# Reading a minibinder's interface with an archaeal 5-formyltetrahydrofolate cyclo-ligase

Our starting design is a 70-residue helical minibinder that rests its first two helices against 5-formyltetrahydrofolate cyclo-ligase from Archaea. Every structure and effect discussed here comes from computation, with nothing measured by experiment.

Target sequence: MDIKDYERKVLEMCRDFKTIFIYISKDDEVETRNIIKYLMFSGKRVVVPLSNIEKNEIELSEIGEFELLQKGAYGIDEPKKRIAVTKEDIEIFFVPGRMFDEKGNRKGRGKGYFDRFLEKIKGKKRIVGLCYRHQLMNKLETNEWDIPVDEIILAD

Starting binder: MDKESIKVIIMLARPLLENSPDNLEPLKISLDYLKEVLKENPDIPEELRKELEKIIKEIEKRIKKVEKEQ

Predicted structure:
């Protein structure tokens, strides 16, 4: 399977970063599963969001731990030899949205998960939205508290 | 997989040994993936195939070195 143009753009943006945050795509979001595999293949630490339904918030997990929970196949019964990934170590953030505009405004599912998460890192870390063309609007109405992304990558 | 995609894979594989020198898990994940690429793409240009095979051998050598030192 060929590497798509937007996947290559994301991978090139991450070339010099060691610790990457990226969502695991679902529904109509831009597909990220191949990007995640390529980042892991290149030896990068990949941090993904997990929903905490009870707390209604995003929790962070390194992808190796996430895949162990889902597959049960890694068989890591051995002592860890790697440095734990902290939130402060994350160098770039790839985030989803249902809609974006060209100024970087985004709308999600209305629960504000990513807005609350991004509030703590805006102005400190690079935030990139992944978007299909049909999700790119001329102008989104936003309020003062909405957190825009710094740039957008079109996937088509 | 097309030629340009294989070149990207090679680009991503080259710094692995510098960025994760003694961490076995990323080395093993990368090794498995590169072997899959060779298996699933028998028609890749010989120059790129040889480059991938060289990288695979380097990763295998590094894994053995790390395992011996533990």
């Amino acid at each position: 399977m060929d590497i798509k143009d937007y996947e290559r753009k994301v991978l090139e943006m991450c070339r010099d970063f060691k610790t990457i945050f990226i969502y695991i795509s679902k529904d109509d979001e831009v597909e990220t599963r191949n990007i995640i595999k390529y980042l892991m293949f290149s030896g990068k630490r990949v941090v993904v969001p997990l929903s905490n339904i009870e707390k209604n918030e995003i929790e962070l997990s390194e992808i190796g731990e996430f895949e162990l929970l889902q597959k049960g196949a890694y068989g890591i019964d051995e002592p860890k030899k790697r440095i734990a990934v902290t939130k402060e170590d994350i160098e770039i953030f790839f985030v989803p949205g249902r809609m974006f505009d060209e100024k970087g405004n985004r709308k999600g599912r209305g629960k504000g998960y990513f807005d609350r998460f991004l509030e703590k890192i805006k102005g400190k870390k690079r935030i990139v939205g992944l978007c299909y063309r049909h999700q790119l609007m001329n102008k989104l109405e936003t309020n003062e508290w909405d957190i825009p992304v710094d740039e957008i990558i079109l996937a088509d | 997989m097309d030629k340009e995609s294989i070149k990207v894979i090679i680009m991503l594989a080259r710094p692995l040994l510098e960025n994760s020198p003694d961490n076995l898990e990323p080395l093993k994940i990368s090794l498995d993936y590169l072997k899959e690429v060779l298996k699933e793409n028998p028609d890749i240009p010989e120059e790129l195939r040889k480059e991938l095979e060289k990288i695979i051998k380097e990763i295998e050598k590094r894994i053995k070195k790390v395992e011996k030192e533990q």

The binder's first helix runs from the target's N-terminal loop, at Asp2 and Ile3, past Arg8, Leu11 and Arg15 to the helix bearing Tyr38, Phe41 and Ser42. Its second helix also meets Tyr38 and Phe41. Each trial makes a substitution in the baseline, the best design so far, and is compared with it.

## Trial 1: Ser5→Phe

Binder Ser5, in the first helix, lies against target Ile3 and hydrogen-bonds to its backbone. Is Ser5→Phe worth pursuing for binding?

Prediction: No, it binds far worse. The model finds no reliable placement for the binder. Phenylalanine cannot supply the hydroxyl's hydrogen bond, and its ring probably crowds the target's loop.

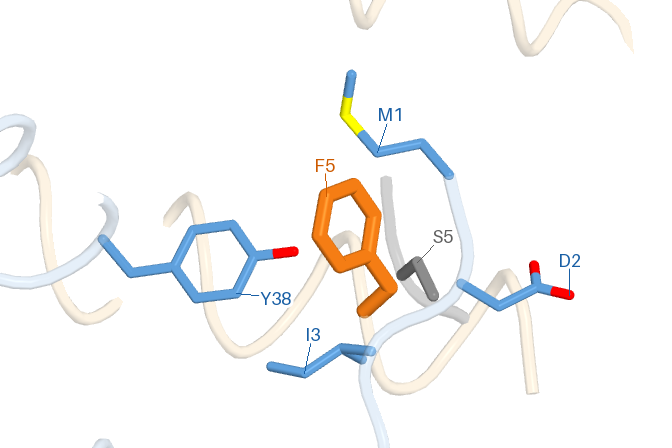
Ser5→Phe beside target Met1, Asp2, Ile3 and Tyr38, with the old side chain gray, the new one orange and target residues blue. Each close-up shows one of several predicted models, with close polar atoms joined by dashes; some don't hold up in repeat predictions, and the text doesn't count them.

## Trial 2: Ser5→Arg

Say we replace the same serine, the partner of target Ile3, with arginine. Gain, loss, or no real change in binding?

Prediction: A large loss, with no dependable bound arrangement. Arginine can donate hydrogen bonds, but it is probably too long to reach back to a backbone so close.

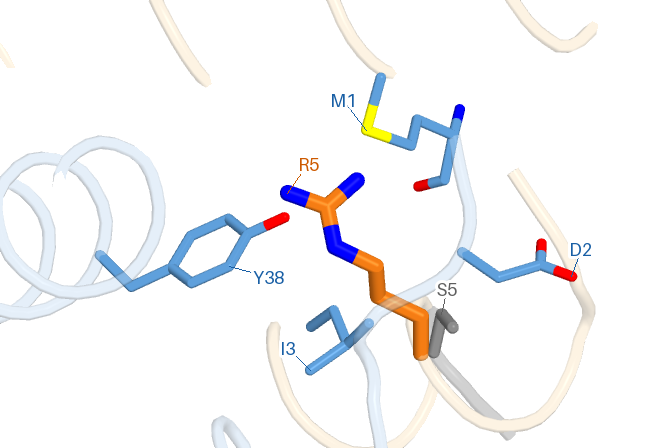
Ser5→Arg, laid onto the earlier design's pose, with target Met1, Asp2, Ile3 and Tyr38.

## Trial 3: Leu12→Glu

Binder Leu12, in the first helix, nestles among target Leu11, Tyr38, Phe41 and Ser42. How would you characterise the effect of Leu12→Glu?

Prediction: Strongly unfavourable; binding suffers and the binder's position becomes uncertain. Losing leucine's hydrophobic packing while burying a carboxylate is likely to be costly.

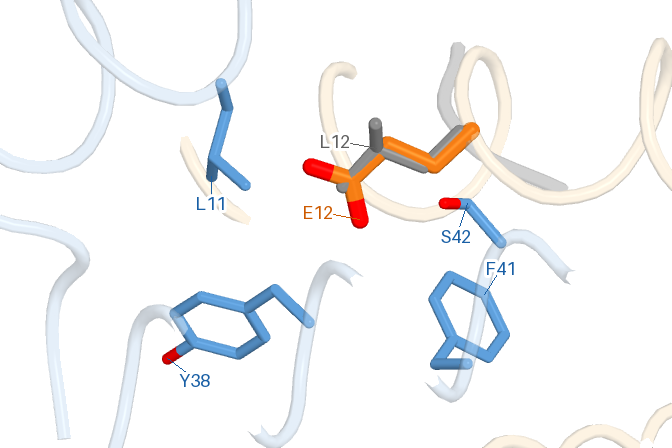
Leu12→Glu, laid onto the earlier design's pose, among target Leu11, Tyr38, Phe41 and Ser42.

## Trial 4: Glu25→His

Binder Glu25, in the second helix, has no lasting contact with the target. Would you tag Glu25→His better, worse or a tie?

Prediction: A tie, so the baseline stays. Histidine only grazes target Glu65, apparently too lightly to matter.

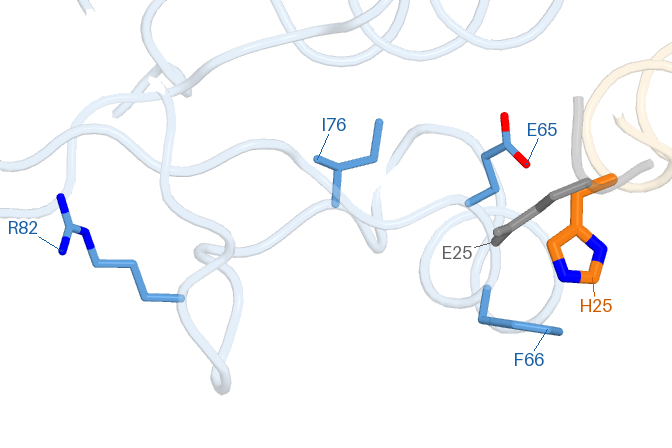
Glu25→His with target Glu65, Phe66, Ile76 and Arg82.

## Trial 5: Ser5→Tyr

Return to binder Ser5 and its hydrogen bond to the target's Ile3 backbone. What's the verdict on Ser5→Tyr?

Prediction: Unfavourable, with much weaker binding and no trustworthy docking. Tyrosine has a hydroxyl, but at the far end of a bulky ring, presumably out of position for serine's bond.

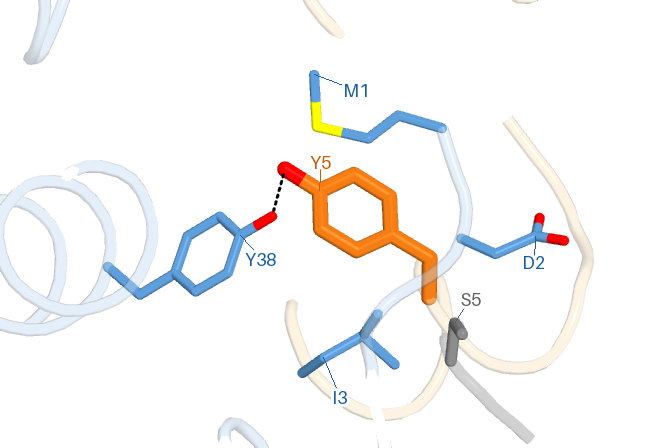
Ser5→Tyr with target Met1, Asp2, Ile3 and Tyr38.

## Trial 6: Ser5→Asn

Asparagine is polar and only somewhat larger than the serine facing target Ile3. Is Ser5→Asn worth pursuing?

Prediction: No, it binds worse, though less drastically than the bulkier replacements. The placement is again uncertain. Together, these variants suggest that this position needs serine's small size and short reach.

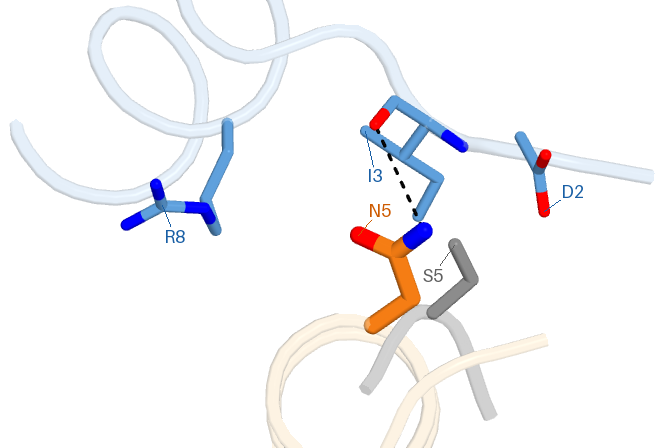
Ser5→Asn with target Asp2, Ile3 and Arg8.

## Trial 7: Leu12→Ala

Say we shorten binder Leu12, which fills the space between target Leu11, Tyr38, Phe41 and Ser42, to alanine. Gain, loss, or no real change?

Prediction: A large loss, and no convincing complex. Alanine adds no charge, so the likely problem it shares with glutamate is the absence of leucine's nonpolar bulk.

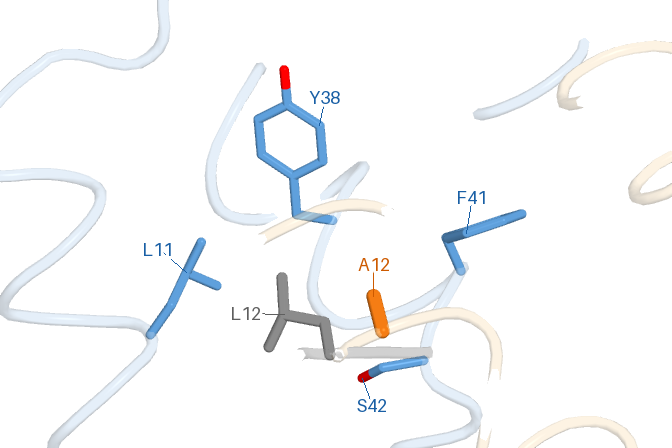
Leu12→Ala among target Leu11, Tyr38, Phe41 and Ser42.

## Trial 8: Asp2→Ala

The binder's Asp2, in its N-terminal loop, touches the target's own Asp2 and makes a backbone hydrogen bond with it, bringing like charges close. How would you characterise Asp2→Ala?

Prediction: Neutral; binding is essentially unaltered, and the baseline stays. Alanine keeps the backbone bond and sheds both the repulsion and the packing. Binder Ser5 gains a hydrogen bond to target Asp2, and binder Leu12 a backbone hydrogen bond with target Ser42. The gains and losses may simply cancel.

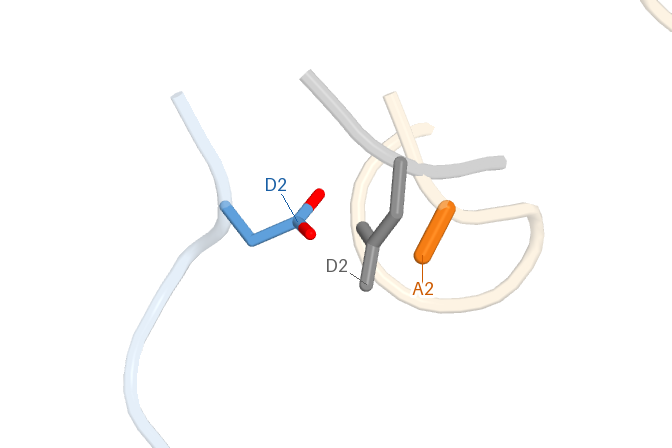
Binder Asp2→Ala beside target Asp2.

## Trial 9: Ile29→Glu

Binder Ile29, in the second helix, makes no persistent target contact. Is Ile29→Glu better, worse or a tie?

Prediction: Far better, and it becomes the baseline. Glu29 sits near target Glu67, a like charge, so its own contacts do not explain the gain. Elsewhere, binder Glu4 now meets target Arg8, binder Leu12 makes a backbone hydrogen bond with target Ser42, and binder Tyr33 hydrogen-bonds to target Tyr38. The substitution may help indirectly, by changing how the helices settle.

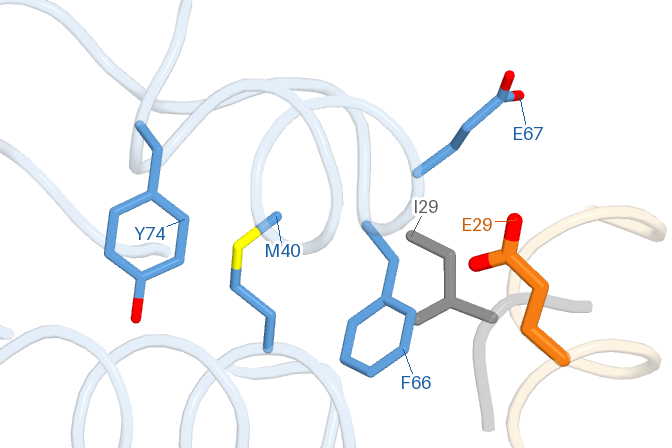
Ile29→Glu with target Met40, Phe66, Glu67 and Tyr74.

## Trial 10: Leu34→Ala

Binder Leu34, in the second helix, presses against target Phe41. What's the verdict on Leu34→Ala?

Prediction: Unfavourable, with much weaker binding and no secure placement. Trimming the leucine probably opens a gap beside the aromatic ring, and may loosen the binder's own core.

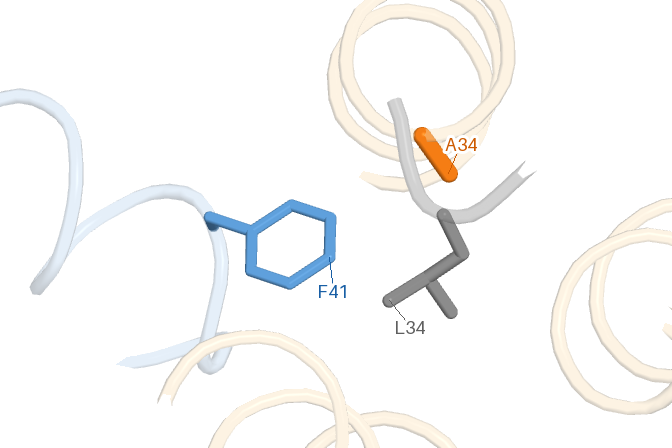
Leu34→Ala beside target Phe41.

## Trial 11: Asp2→Ser

In this baseline, binder Asp2 retains its packing, backbone bond and charge repulsion with target Asp2, and also forms a salt bridge with target Arg8. Is Asp2→Ser worth pursuing?

Prediction: Yes, it binds better, and Ser2 joins Glu29 in the baseline. Serine gives up the salt bridge but keeps the backbone bond and adds a hydrogen bond to target Asp2. Binder Ser5 bonds to that aspartate too, while binder Val8 trades target Ile3 for Glu12. Since alanine was neutral, offering the carboxylate a donor may matter more than just removing a charge, although alanine was tried in an earlier baseline.

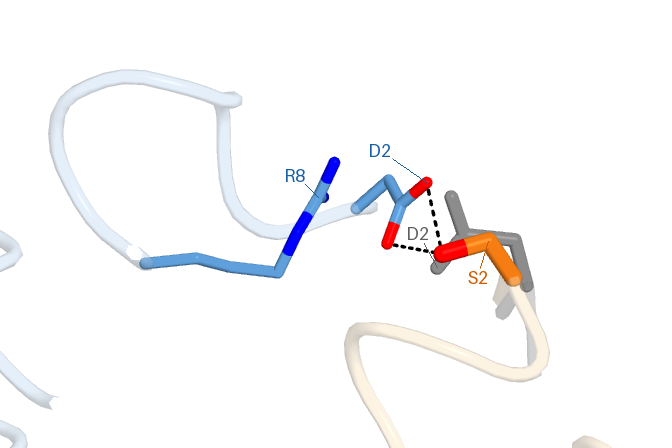
Binder Asp2→Ser with target Asp2 and Arg8.

## Trial 12: Ser30→Trp

Binder Ser30, in the second helix, sits against target Phe41. Say we put tryptophan there: gain, loss, or no real change?

Prediction: A large loss; the model cannot place the binder with confidence. An aromatic partner for Phe41 sounds attractive, but there is probably no room for an indole where the helices approach so closely.

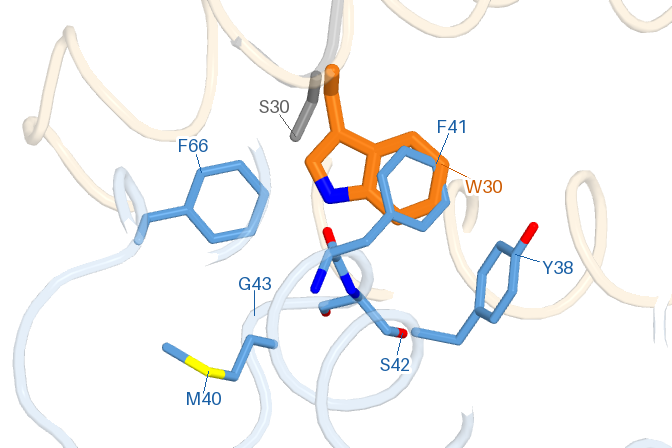
Ser30→Trp, laid onto the earlier design's pose, with target Tyr38, Met40, Phe41, Ser42, Gly43 and Phe66.

## Trial 13: Pro26→Arg

Binder Pro26, early in the second helix, touches target Phe66. How would you characterise Pro26→Arg?

Prediction: Favourable; binding improves, and Arg26 enters the baseline. Arginine lies along target Met40, Phe41 and Glu65, hydrogen-bonds to the Met40 backbone and forms a salt bridge with Glu65. Binder Ser30 regains a hydrogen bond to the target's Phe41 backbone, while binder Glu29 loses touch with target Phe66. Arginine seems to suit this mixed surface, with an aliphatic stem for packing and a charged tip for the oxygen atoms.

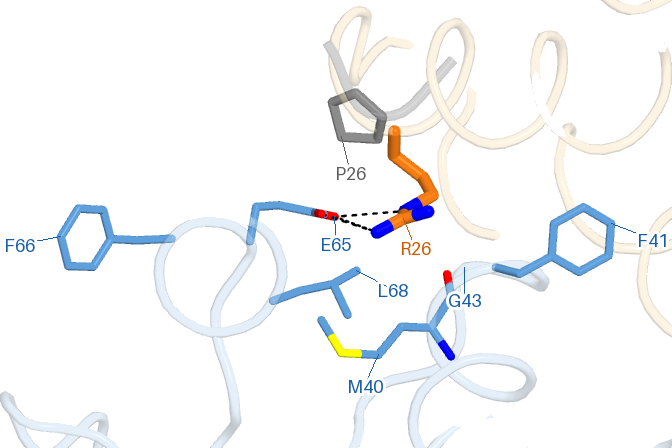
Pro26→Arg with target Met40, Phe41, Gly43, Glu65, Phe66 and Leu68.

## Trial 14: Ala13→Gly

Binder Ala13, in the first helix, rests its methyl group on target Phe41. Is Ala13→Gly better, worse or a tie?

Prediction: Worse. Glycine scarcely reaches Phe41, and binder Arg26 also loses that contact. Binder Leu16 now touches target Ser42 and binder Ser20 bonds to the target's Gly43 backbone, but these evidently do not compensate. Lost packing and glycine's poor helix propensity may both contribute.

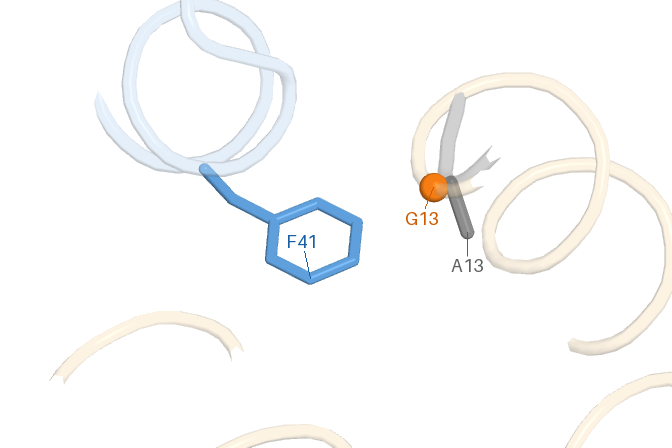
Ala13→Gly beside target Phe41.

## Trial 15: Pro15→Gln

Binder Pro15, within the first helix, just brushes target Ser42. What's the verdict on Pro15→Gln?

Prediction: Unfavourable, with much weaker binding. Glutamine packs against target Arg15 and Ser42, and binder Leu16 gains packing and a backbone hydrogen bond with Ser42. However, binder Ser5 loses a hydrogen bond to target Arg8, and binder Val8 leaves target Leu11 and Glu12 for Ile3. Proline may shape the helix so that its earlier turns fit; new local contacts need not mean a better interface.

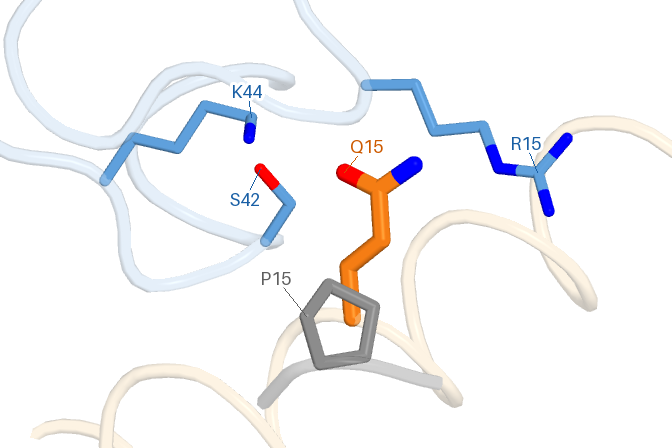
Pro15→Gln with target Arg15, Ser42 and Lys44.

## Trial 16: Asp22→Lys

Binder Asp22, in the loop between the first two helices, has no regular partner on the target. Is Asp22→Lys worth pursuing?

Prediction: Not for binding, which is about unchanged, so the baseline stays. Lysine finds no partner either, and the charge reversal is probably too remote to be felt.

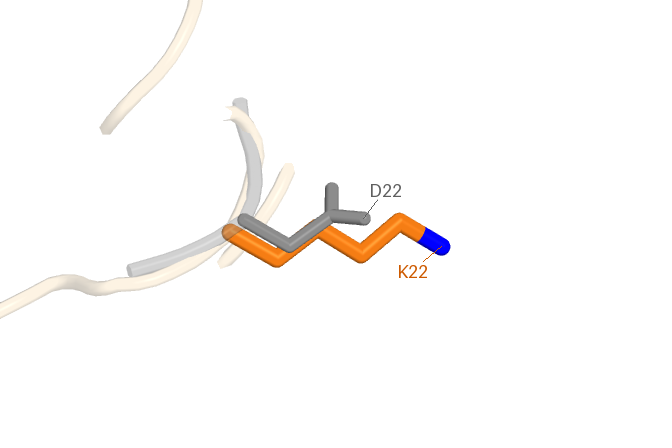
Asp22→Lys, with no target residue close enough to be drawn.

## Trial 17: Met11→Glu

Binder Met11, in the first helix, lies against target Glu12 and Arg15. Say we make it glutamate: gain, loss, or no real change?

Prediction: A large loss. Glutamate makes no stable target contact, not even with Arg15. Binder Ser5 loses target Arg8, and binder Val8 again leaves target Leu11 and Glu12 for Ile3. New contacts from binder Ser5 to target Asp2 and binder Ser20 to target Gly43 do not make up for it. Methionine probably covers the nonpolar stems of its charged neighbours, whereas a carboxylate may be repelled by target Glu12.

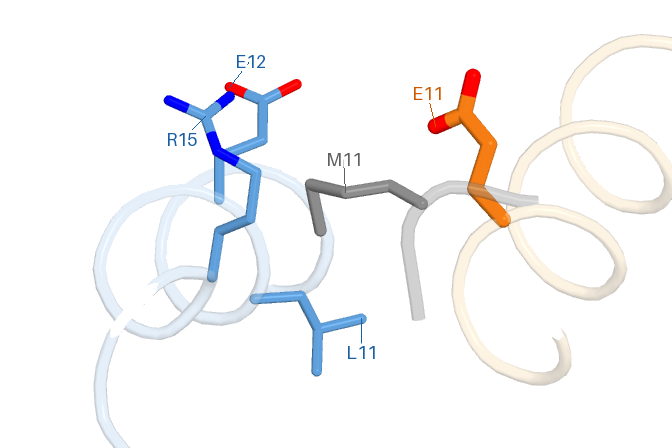
Met11→Glu with target Leu11, Glu12 and Arg15.

## Trial 18: Asn23→Ser

Binder Asn23, in the loop before the second helix, lightly touches target Glu65. How would you characterise Asn23→Ser?

Prediction: Strongly unfavourable; binding suffers. Serine has no consistent target contact, and binder Arg26 and Ser30 lose, respectively, their packing and hydrogen bond with target Phe41. Asparagine's own contact seems too slight to explain this, so it may help position the second helix.

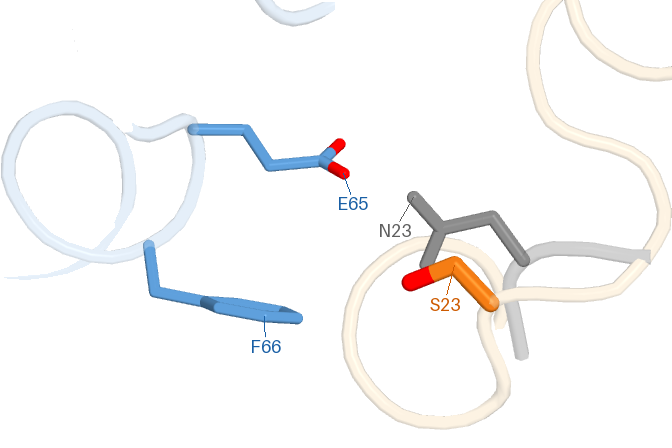
Asn23→Ser with target Glu65 and Phe66.

## Trial 19: Glu51→Gln

Binder Glu51, in the third helix, makes no sustained contact with the target. Is Glu51→Gln better, worse or a tie?

Prediction: A tie, and the baseline stays. Glutamine is likewise out of contact, and neutralising this distant charge appears to matter little.

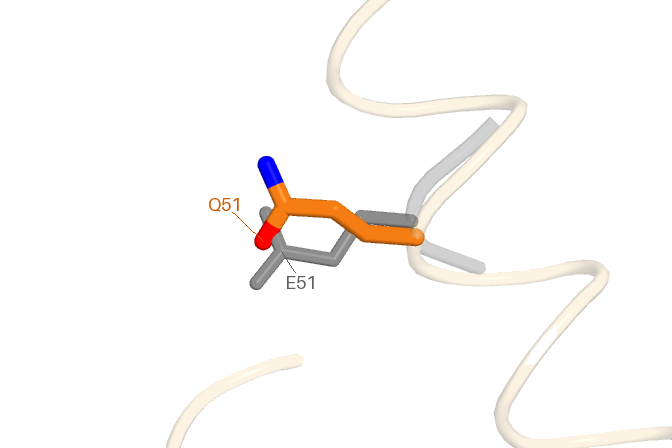
Glu51→Gln, with no target residue near enough to be drawn.

## The final design

The best design carries Asp2→Ser + Pro26→Arg + Ile29→Glu. It is predicted to bind far better than the start, with a confidently modelled interface.

Final binder: MSKESIKVIIMLARPLLENSPDNLERLKESLDYLKEVLKENPDIPEELRKELEKIIKEIEKRIKKVEKEQ

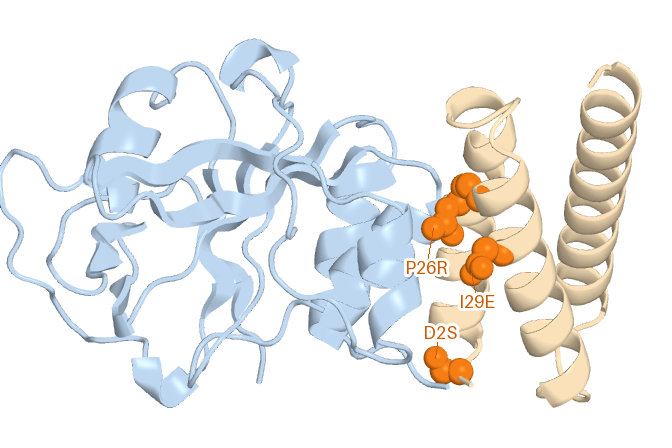
The whole final complex, with the target pale blue, the binder pale orange and the side chains that differ from the start as orange spheres.

## What this target wants from a binder

The predictions favour a close hydrophobic fit around target Phe41, which binder Ile9, Leu12, Ala13, Arg26, Ser30, Tyr33 and Leu34 surround. They favour leucine's bulk at binder positions 12 and 34, alanine's methyl at 13 and a small side chain at 30. Binder Val8 and Met11 extend the packing over target Arg8, Leu11, Glu12 and Arg15.

Around that patch, they favour well-placed polar groups: binder Ser5 for the target's Ile3 backbone, and binder Arg26 for the target's Met40 backbone and Glu65. Serine at binder position 2 and glutamate at 29 also help, though neither is among the final model's main contacts. Binder Pro15 and Asn23 seem worth keeping for the shape they give, while the substitutions tried at 22, 25 and 51 make little difference.

On the binder, the predictions argue against larger side chains at position 5, tryptophan at 30, glutamate at 11 or 12, and trimming the side chains at 12, 13 or 34 that meet target Phe41.